Biochemist: How does the starting design, a 74-residue minibinder, sit on the Eae-like protein from Enterobacteriaceae?

Target: MNIHGKYIKYENYVALEEKCAALSDDNDKAMEAMKQANEAVKLAHSKYSKLAAENAALKSALNDILQPDAAVLEKNHRVRALDAMETPATDAFLAEVRASARNEGINYAASRLAAAFNHGFLDKPVSEVLDVTRMILSAKEDLSNDPLPAADGLSGEYAEKSIEEWAAQLRKGVAQ

Starting design: MSKKKKKKNLKKLKASLTAALIMALIQFGDEESLKKIDKLAKQLDKIDDDDDDEEKAKEIFKEIEKIFKKNKKN

Folding the sequences together gives this model.
Amino acid sequence: MNIHGKYIKYENYVALEEKCAALSDDNDKAMEAMKQANEAVKLAHSKYSKLAAENAALKSALNDILQPDAAVLEKNHRVRALDAMETPATDAFLAEVRASARNEGINYAASRLAAAFNHGFLDKPVSEVLDVTRMILSAKEDLSNDPLPAADGLSGEYAEKSIEEWAAQLRKGVAQ
Amino acid sequence: MSKKKKKKNLKKLKASLTAALIMALIQFGDEESLKKIDKLAKQLDKIDDDDDDEEKAKEIFKEIEKIFKKNKKN
């Protein structure tokens, strides 16, 4: 029975595959737990500190504006009201929530690529797959700096043009 | 064990290692980890159906484990 070496190699492959899958699974669980904890901390901190402060400032500004016989006659009262109506803490909080949700969605999309490879898509070089993964992950930086790309390769207009160009090339290249 | 089964198992192993590198890329953004991931991806690309590639696959797996353990200890 010269097969014991082959059984050991086969078991090593299976053991490595199981360890890699478990490692990927653990990473998914850690990312989900981090997401939940981050959301809870942000909500607790933001609810108490920033909205309470803005609410107090808005109430104070409205009380000043609505006083019938006090500084209502001041010509700059409208400017004071507009300044107090600015909500930089709320705007910053919403930007952080939007950025966090966007980044988590991008991370999830990239993790689905990993799941797709676990289902047997092995016909591409690993380096090319990681380049695609980096392109997906770079969207976090791109969207943070430019939240709505207007006319890059990600816009619907650019995609529509590319599809039409592919269709035209296929008609000519296939020679019908 | 037949050649077809060895080749199928190696293909599954490469897929799992590729998935682990993708997850490492998502989770670890420091320059040292990124360079190591790129190096391991190139090494994984060189793995063929050659019998010697099993040892290279084991080394790649161990290096991937070190990336996760170094940043995930606890």

Structural biologist: Every structure and outcome here is computed, and nothing is measured. The binder's first helix runs from target Tyr13 and Cys20 to a largely hydrophobic surface around Ala114, Leu130 and Leu137. On its second helix, Asp38 forms a salt bridge with target Arg134, and Asp45 hydrogen-bonds to target Val126 and Ser127. Its third helix meets target Lys9, Leu16 and Lys19. This design is our initial template.

Biochemist: What does A19I do?

Structural biologist: It is predicted to diminish binding greatly. Ala19, on the first helix, rests against target Ala114. Isoleucine meets target Asn27 and Asn118 instead, while binder Ile22 and Met23 lose contacts, suggesting too little room for a branched side chain.

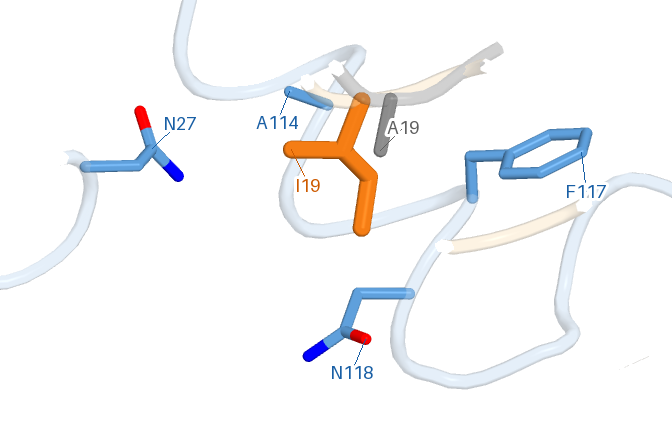
A19I, old side chain gray and new orange, with target Asn27, Ala114 and Asn118 in blue. The close-ups each come from a single predicted structure, whose polar contacts are dashed; the text goes by what most predictions agree on, which may be fewer bonds.

Biochemist: And I22Y/I64R?

Structural biologist: This mutant is predicted to diminish binding sharply. Ile22 nestles against target Leu113, Ala114 and Val129, whereas Ile64, on the third helix, has no consistent partner. The mutant cannot be placed reliably. Tyrosine may crowd the interface, but either substitution could be responsible.

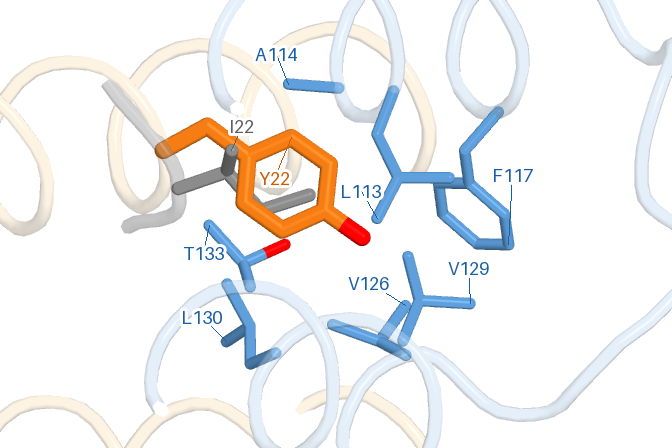
I22Y with target Leu113, Ala114 and Val129.

Biochemist: What about K6A/M23K?

Structural biologist: The pair is predicted to diminish binding. Position 6 goes from no regular contact to grazing target Tyr13. Lys23 trades methionine's packing against target Asn27, Ser111 and Ala114 for a hydrogen bond to Ser24 and a salt bridge to Asp28, apparently a poor exchange.

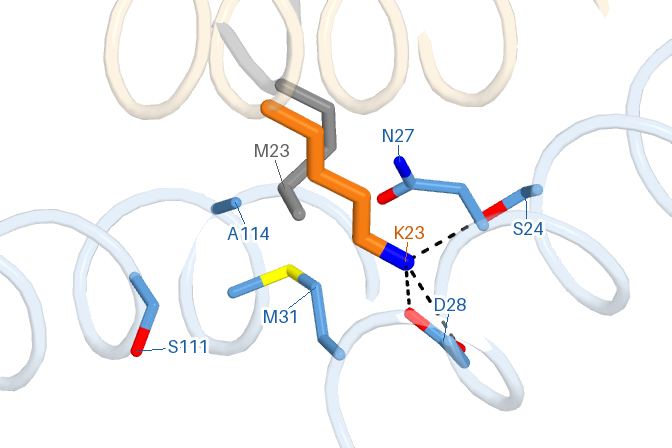
M23K with target Ser24, Asp28, Ser111 and Ala114.

Biochemist: How does K11H fare?

Structural biologist: Predicted binding is about the same. Lys11 has no consistent partner; histidine touches target Asp123 in a loop, while binder Glu54 loses target Tyr13. The substitution is not kept.

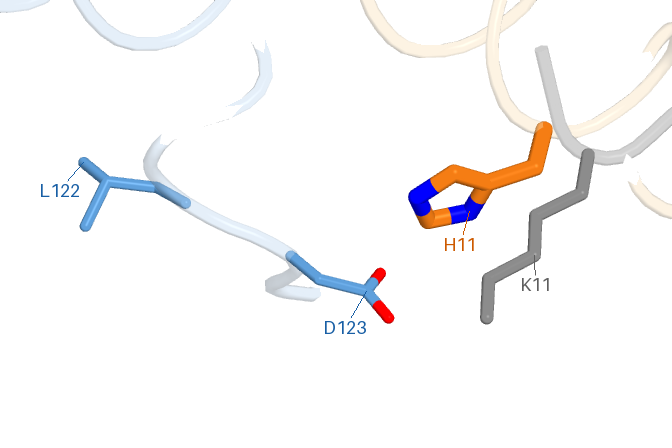
K11H beside target Leu122 and Asp123.

Biochemist: And A15D/I26Q?

Structural biologist: Together they are predicted to diminish binding greatly, leaving no dependable complex. Ala15 skims target Phe117 and Asn118, and Ile26 fits among target Asn107, Ala110, Ser111 and Leu137. Burying polar groups at either spot could be costly.

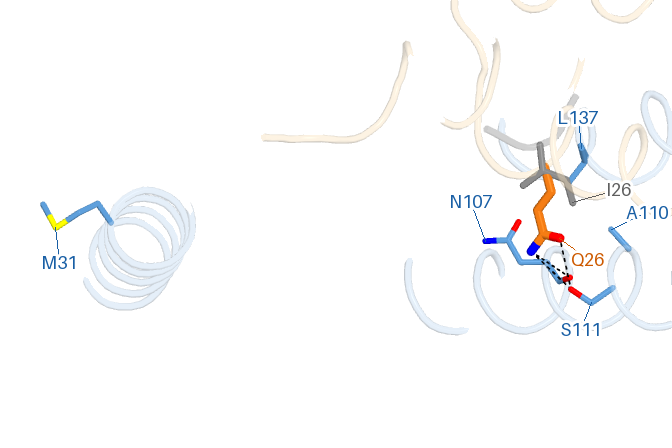
I26Q with target Asn107, Ala110, Ser111 and Leu137.

Biochemist: What comes of Q27R?

Structural biologist: It leaves predicted binding essentially unchanged. Neither side chain engages the target consistently, and the template keeps glutamine.

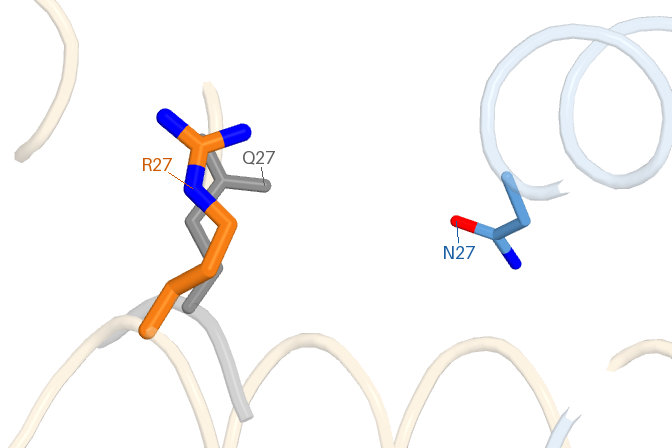
Q27R with target Asn27.

Biochemist: And L25D/I26N?

Structural biologist: They are predicted to diminish binding severely. Leu25 lies against target Leu130, Thr133 and Arg134, beside the patch that binder Ile26 covers. No convincing arrangement emerges for the mutant, plausibly because aspartate and asparagine must shed water while offering little hydrophobic surface.

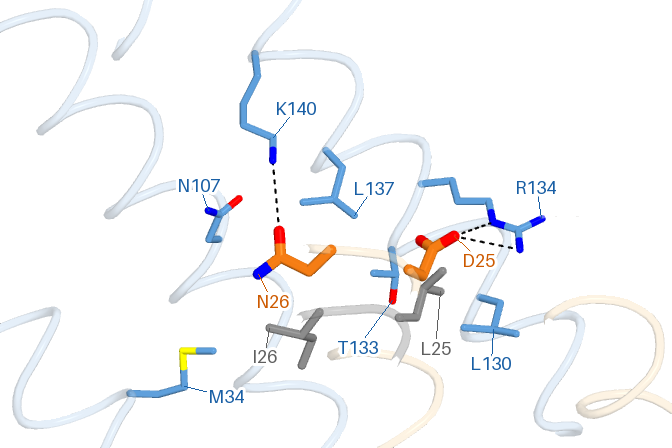
L25D/I26N with target Leu130, Thr133, Arg134 and Leu137.

Biochemist: What about A41L, on the second helix?

Structural biologist: That is predicted to diminish binding greatly. Ala41 touches target Leu130, and with leucine the binder's placement becomes uncertain. The gap probably suits a methyl group and little more.

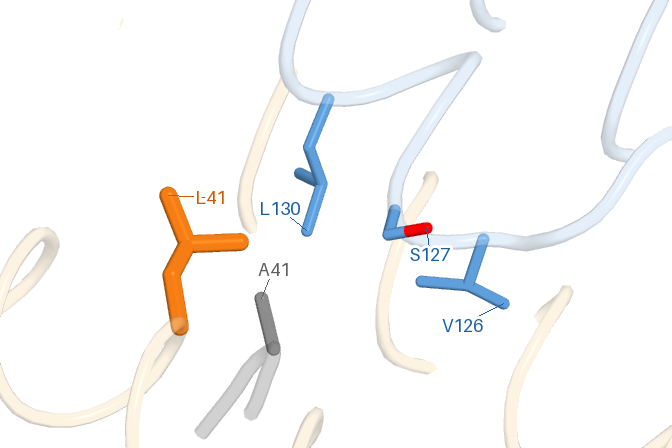
A41L with target Val126, Ser127 and Leu130.

Biochemist: And K12R/E54L?

Structural biologist: Predicted binding holds about level, so the starting design remains the template. Arg12 gives up lysine's faint contact with target Glu17. At position 54, leucine keeps target Tyr13 and exchanges Lys9 for Leu16.

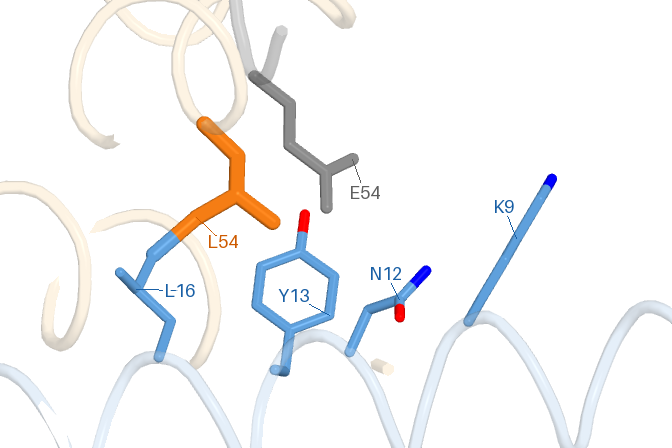
E54L with target Lys9, Tyr13 and Leu16.

Biochemist: What does N9I/F61Y do?

Structural biologist: It is predicted to boost binding and becomes the template. Asn9 meets only target Tyr13, while isoleucine also reaches Leu16 and Glu17, perhaps covering that helix better with its nonpolar side chain. On the binder's third helix, position 61 moves from target Lys19 to Leu23. Binder Ser16 and Leu17 also gain target Leu23, and the Ser16 backbone hydrogen-bonds to target Asn27. Neither substitution can be credited alone.

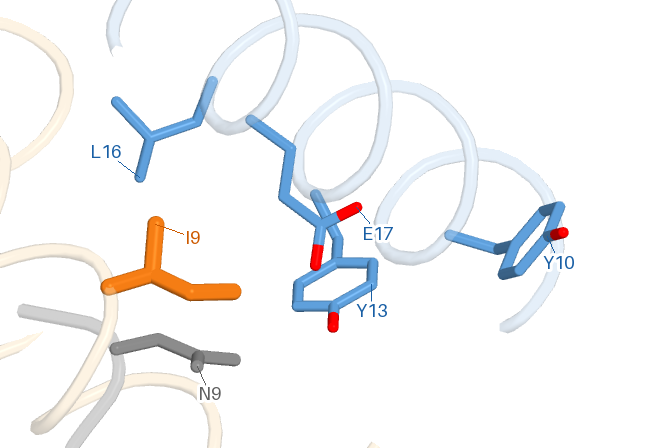
N9I with target Tyr13, Leu16 and Glu17.

Biochemist: On that template, how does L21V/D45H fare?

Structural biologist: It is predicted to diminish binding. Val21 retains leucine's contact with target Leu130, but His45 loses aspartate's hydrogen bonds to the backbone of target Val126 and Ser127 and to the serine side chain. A carboxylate suits the exposed amides at the start of a helix, so that loss probably matters, though valine may contribute.

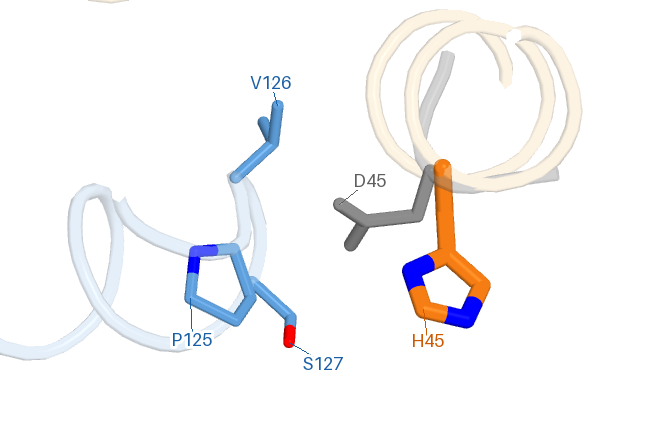
D45H with target Pro125, Val126 and Ser127.

Biochemist: And I26D alone?

Structural biologist: It is predicted to diminish binding drastically, with no trustworthy bound structure. Ile26 sits among target Met34, Ala110 and Leu137, surroundings that seem ill suited to a charge.

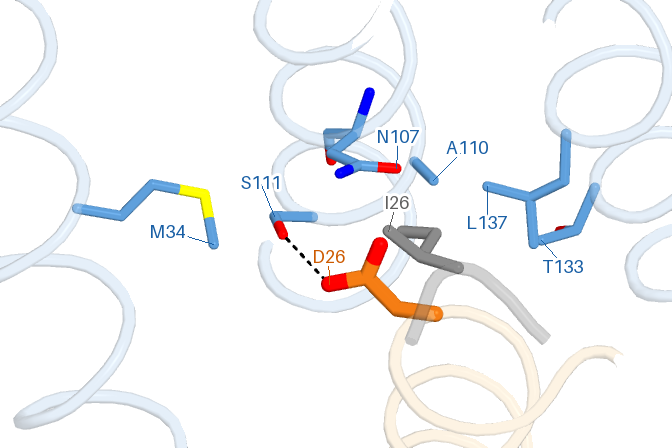
I26D with target Met34, Ala110 and Leu137.

Biochemist: What about L21Y?

Structural biologist: Tyrosine is predicted to diminish binding greatly. Leu21 leans on target Leu130, whereas the mutant finds no well-defined position. Valine preserves that contact in L21V/D45H, so the ring may be too bulky.

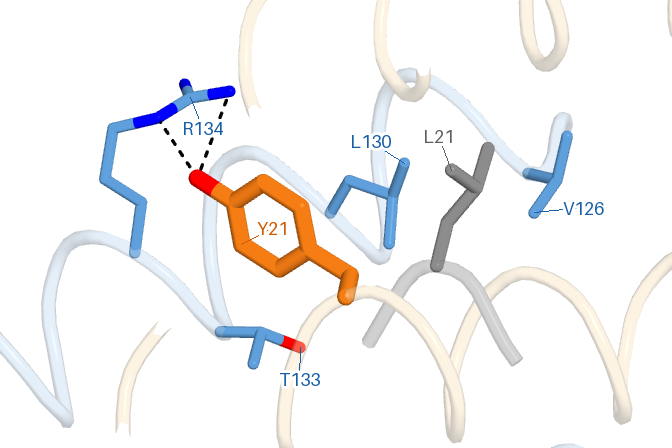
L21Y with target Val126, Leu130 and Thr133.

Biochemist: And A41L on this template?

Structural biologist: Again it is predicted to diminish binding sharply and leaves the complex uncertain. Ala41 here touches both target Val126 and Leu130, supporting the idea of a tight space.

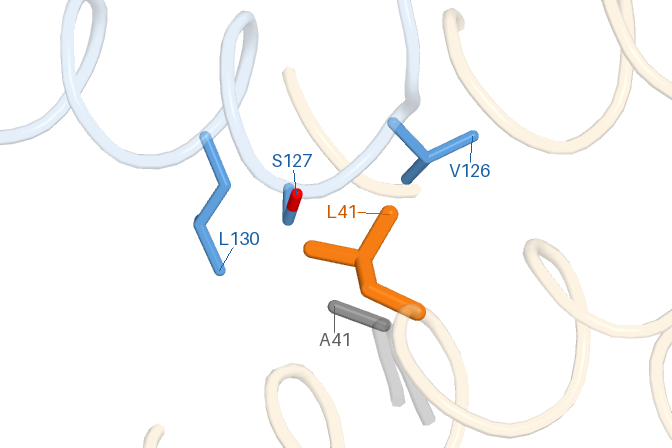
A41L beside target Val126, Ser127 and Leu130.

Biochemist: What comes of M1L/I22A?

Structural biologist: The mutant is predicted to diminish binding greatly. The binder's terminal residue switches from target Tyr13 to Tyr10. Ala22 only brushes target Ala114, Leu130 and Thr133, abandoning isoleucine's close fit with Leu113, Ala114 and Val129. An underfilled pocket is the likely cause, although the substitutions are not separated.

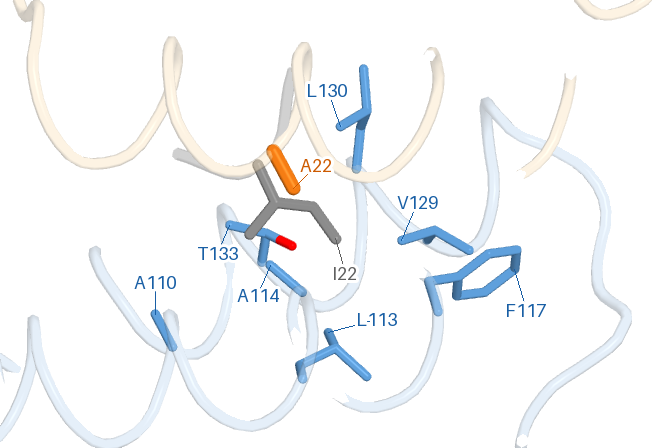
I22A with target Leu113, Ala114 and Val129.

Biochemist: And M23K by itself?

Structural biologist: It is predicted to diminish binding steeply. Met23 now lies against target Ala30, Met31, Met34, Ser111 and Ala114. Lysine swaps these for a salt bridge with target Asp28, the binder shifts, and its Ile9 loses target Leu16 and Glu17. The charge pair again seems unable to replace hydrophobic packing.

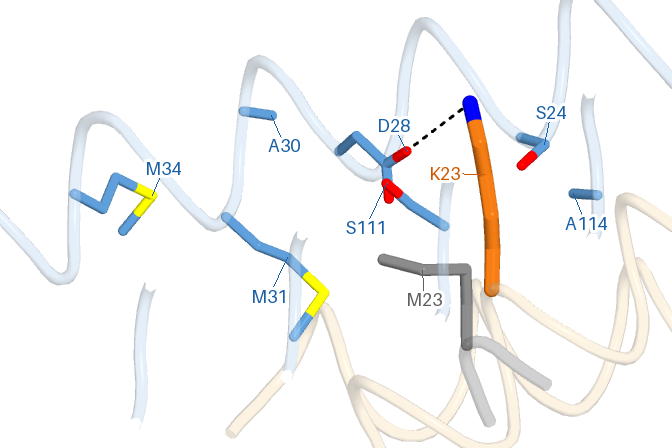
M23K with target Asp28, Ala30, Met31 and Met34.

Biochemist: How about A20R/E54P?

Structural biologist: This pair is predicted to boost binding and joins the template. Ala20 hardly reaches target Leu23, while the longer arginine rests on it. Position 54 moves from target Leu16 to Lys9, Asn12 and Tyr13. Binder Leu10 gains target Tyr13, and binder Asp52 hydrogen-bonds to target Lys9 and Tyr13. Proline may steady the start of the third helix, but either substitution could supply the gain.

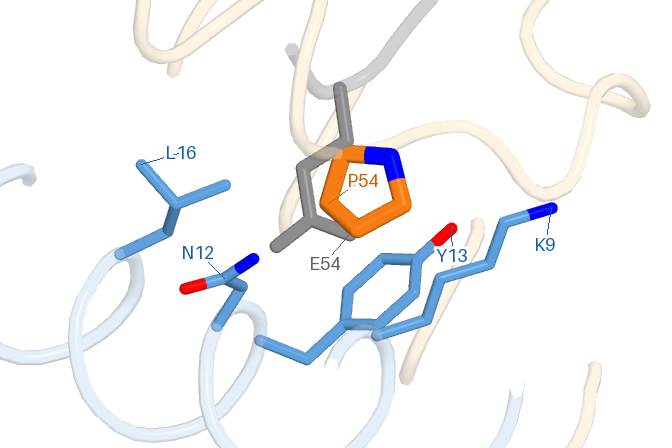
E54P with target Lys9, Asn12 and Tyr13.

Biochemist: And S16L?

Structural biologist: It is predicted to boost binding and is kept. Leucine retains serine's contact with target Leu23 and the backbone hydrogen bond to Asn27, and adds target Cys20, Ser24 and Asn118. It appears to fill space between two target helices that serine leaves open.

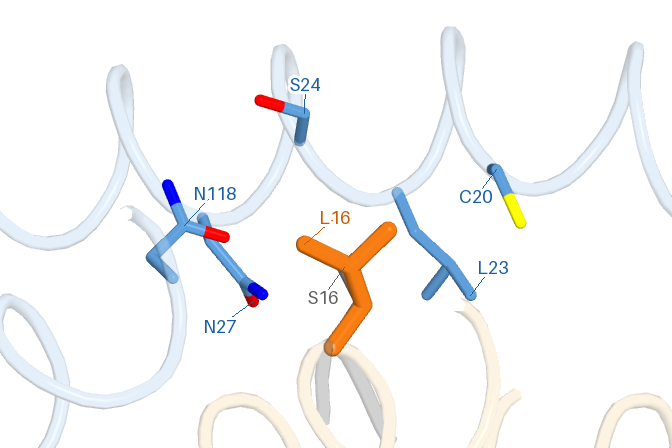
S16L with target Cys20, Leu23, Ser24, Asn27 and Asn118.

Biochemist: Which design is best overall?

Structural biologist: N9I/S16L/A20R/E54P/F61Y, which is predicted to boost binding greatly over the start and has a confidently modelled interface.

Its sequence: MSKKKKKKILKKLKALLTARLIMALIQFGDEESLKKIDKLAKQLDKIDDDDDDPEKAKEIYKEIEKIFKKNKKN

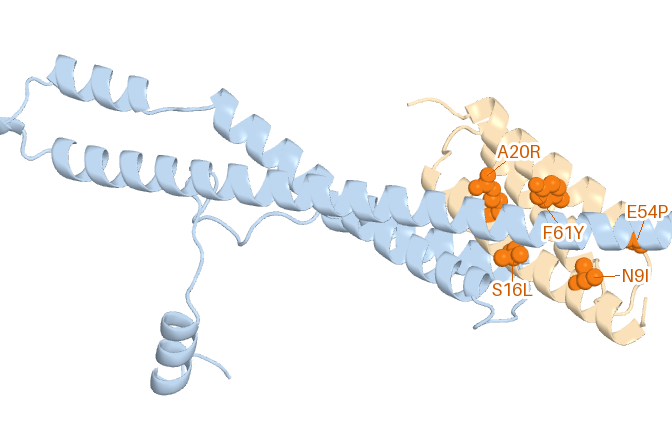
The final complex, target pale blue and binder pale orange, with substituted side chains as orange spheres.

Biochemist: So what does this target want from a binder?

Structural biologist: The predictions favor a hydrophobic helix face, with binder Leu21, Ile22, Met23, Leu25 and Ile26 covering the target around Met34, Ala114, Leu130 and Leu137. Beside it, binder Asp45 caps a target helix, and Asp38, never varied, pairs with target Arg134. They also favor leucine at binder position 16 and, as pairs, Ile9 with Tyr61 and Arg20 with Pro54, extending the packing around target Tyr13 and Leu23.

They favor keeping alanine at binder positions 19 and 41, and avoiding tyrosine at 21, lysine at 23 and aspartate at 26. Less directly, double mutants argue against a much larger or smaller residue at 22, polar ones at 25 and 26, and giving up Asp45.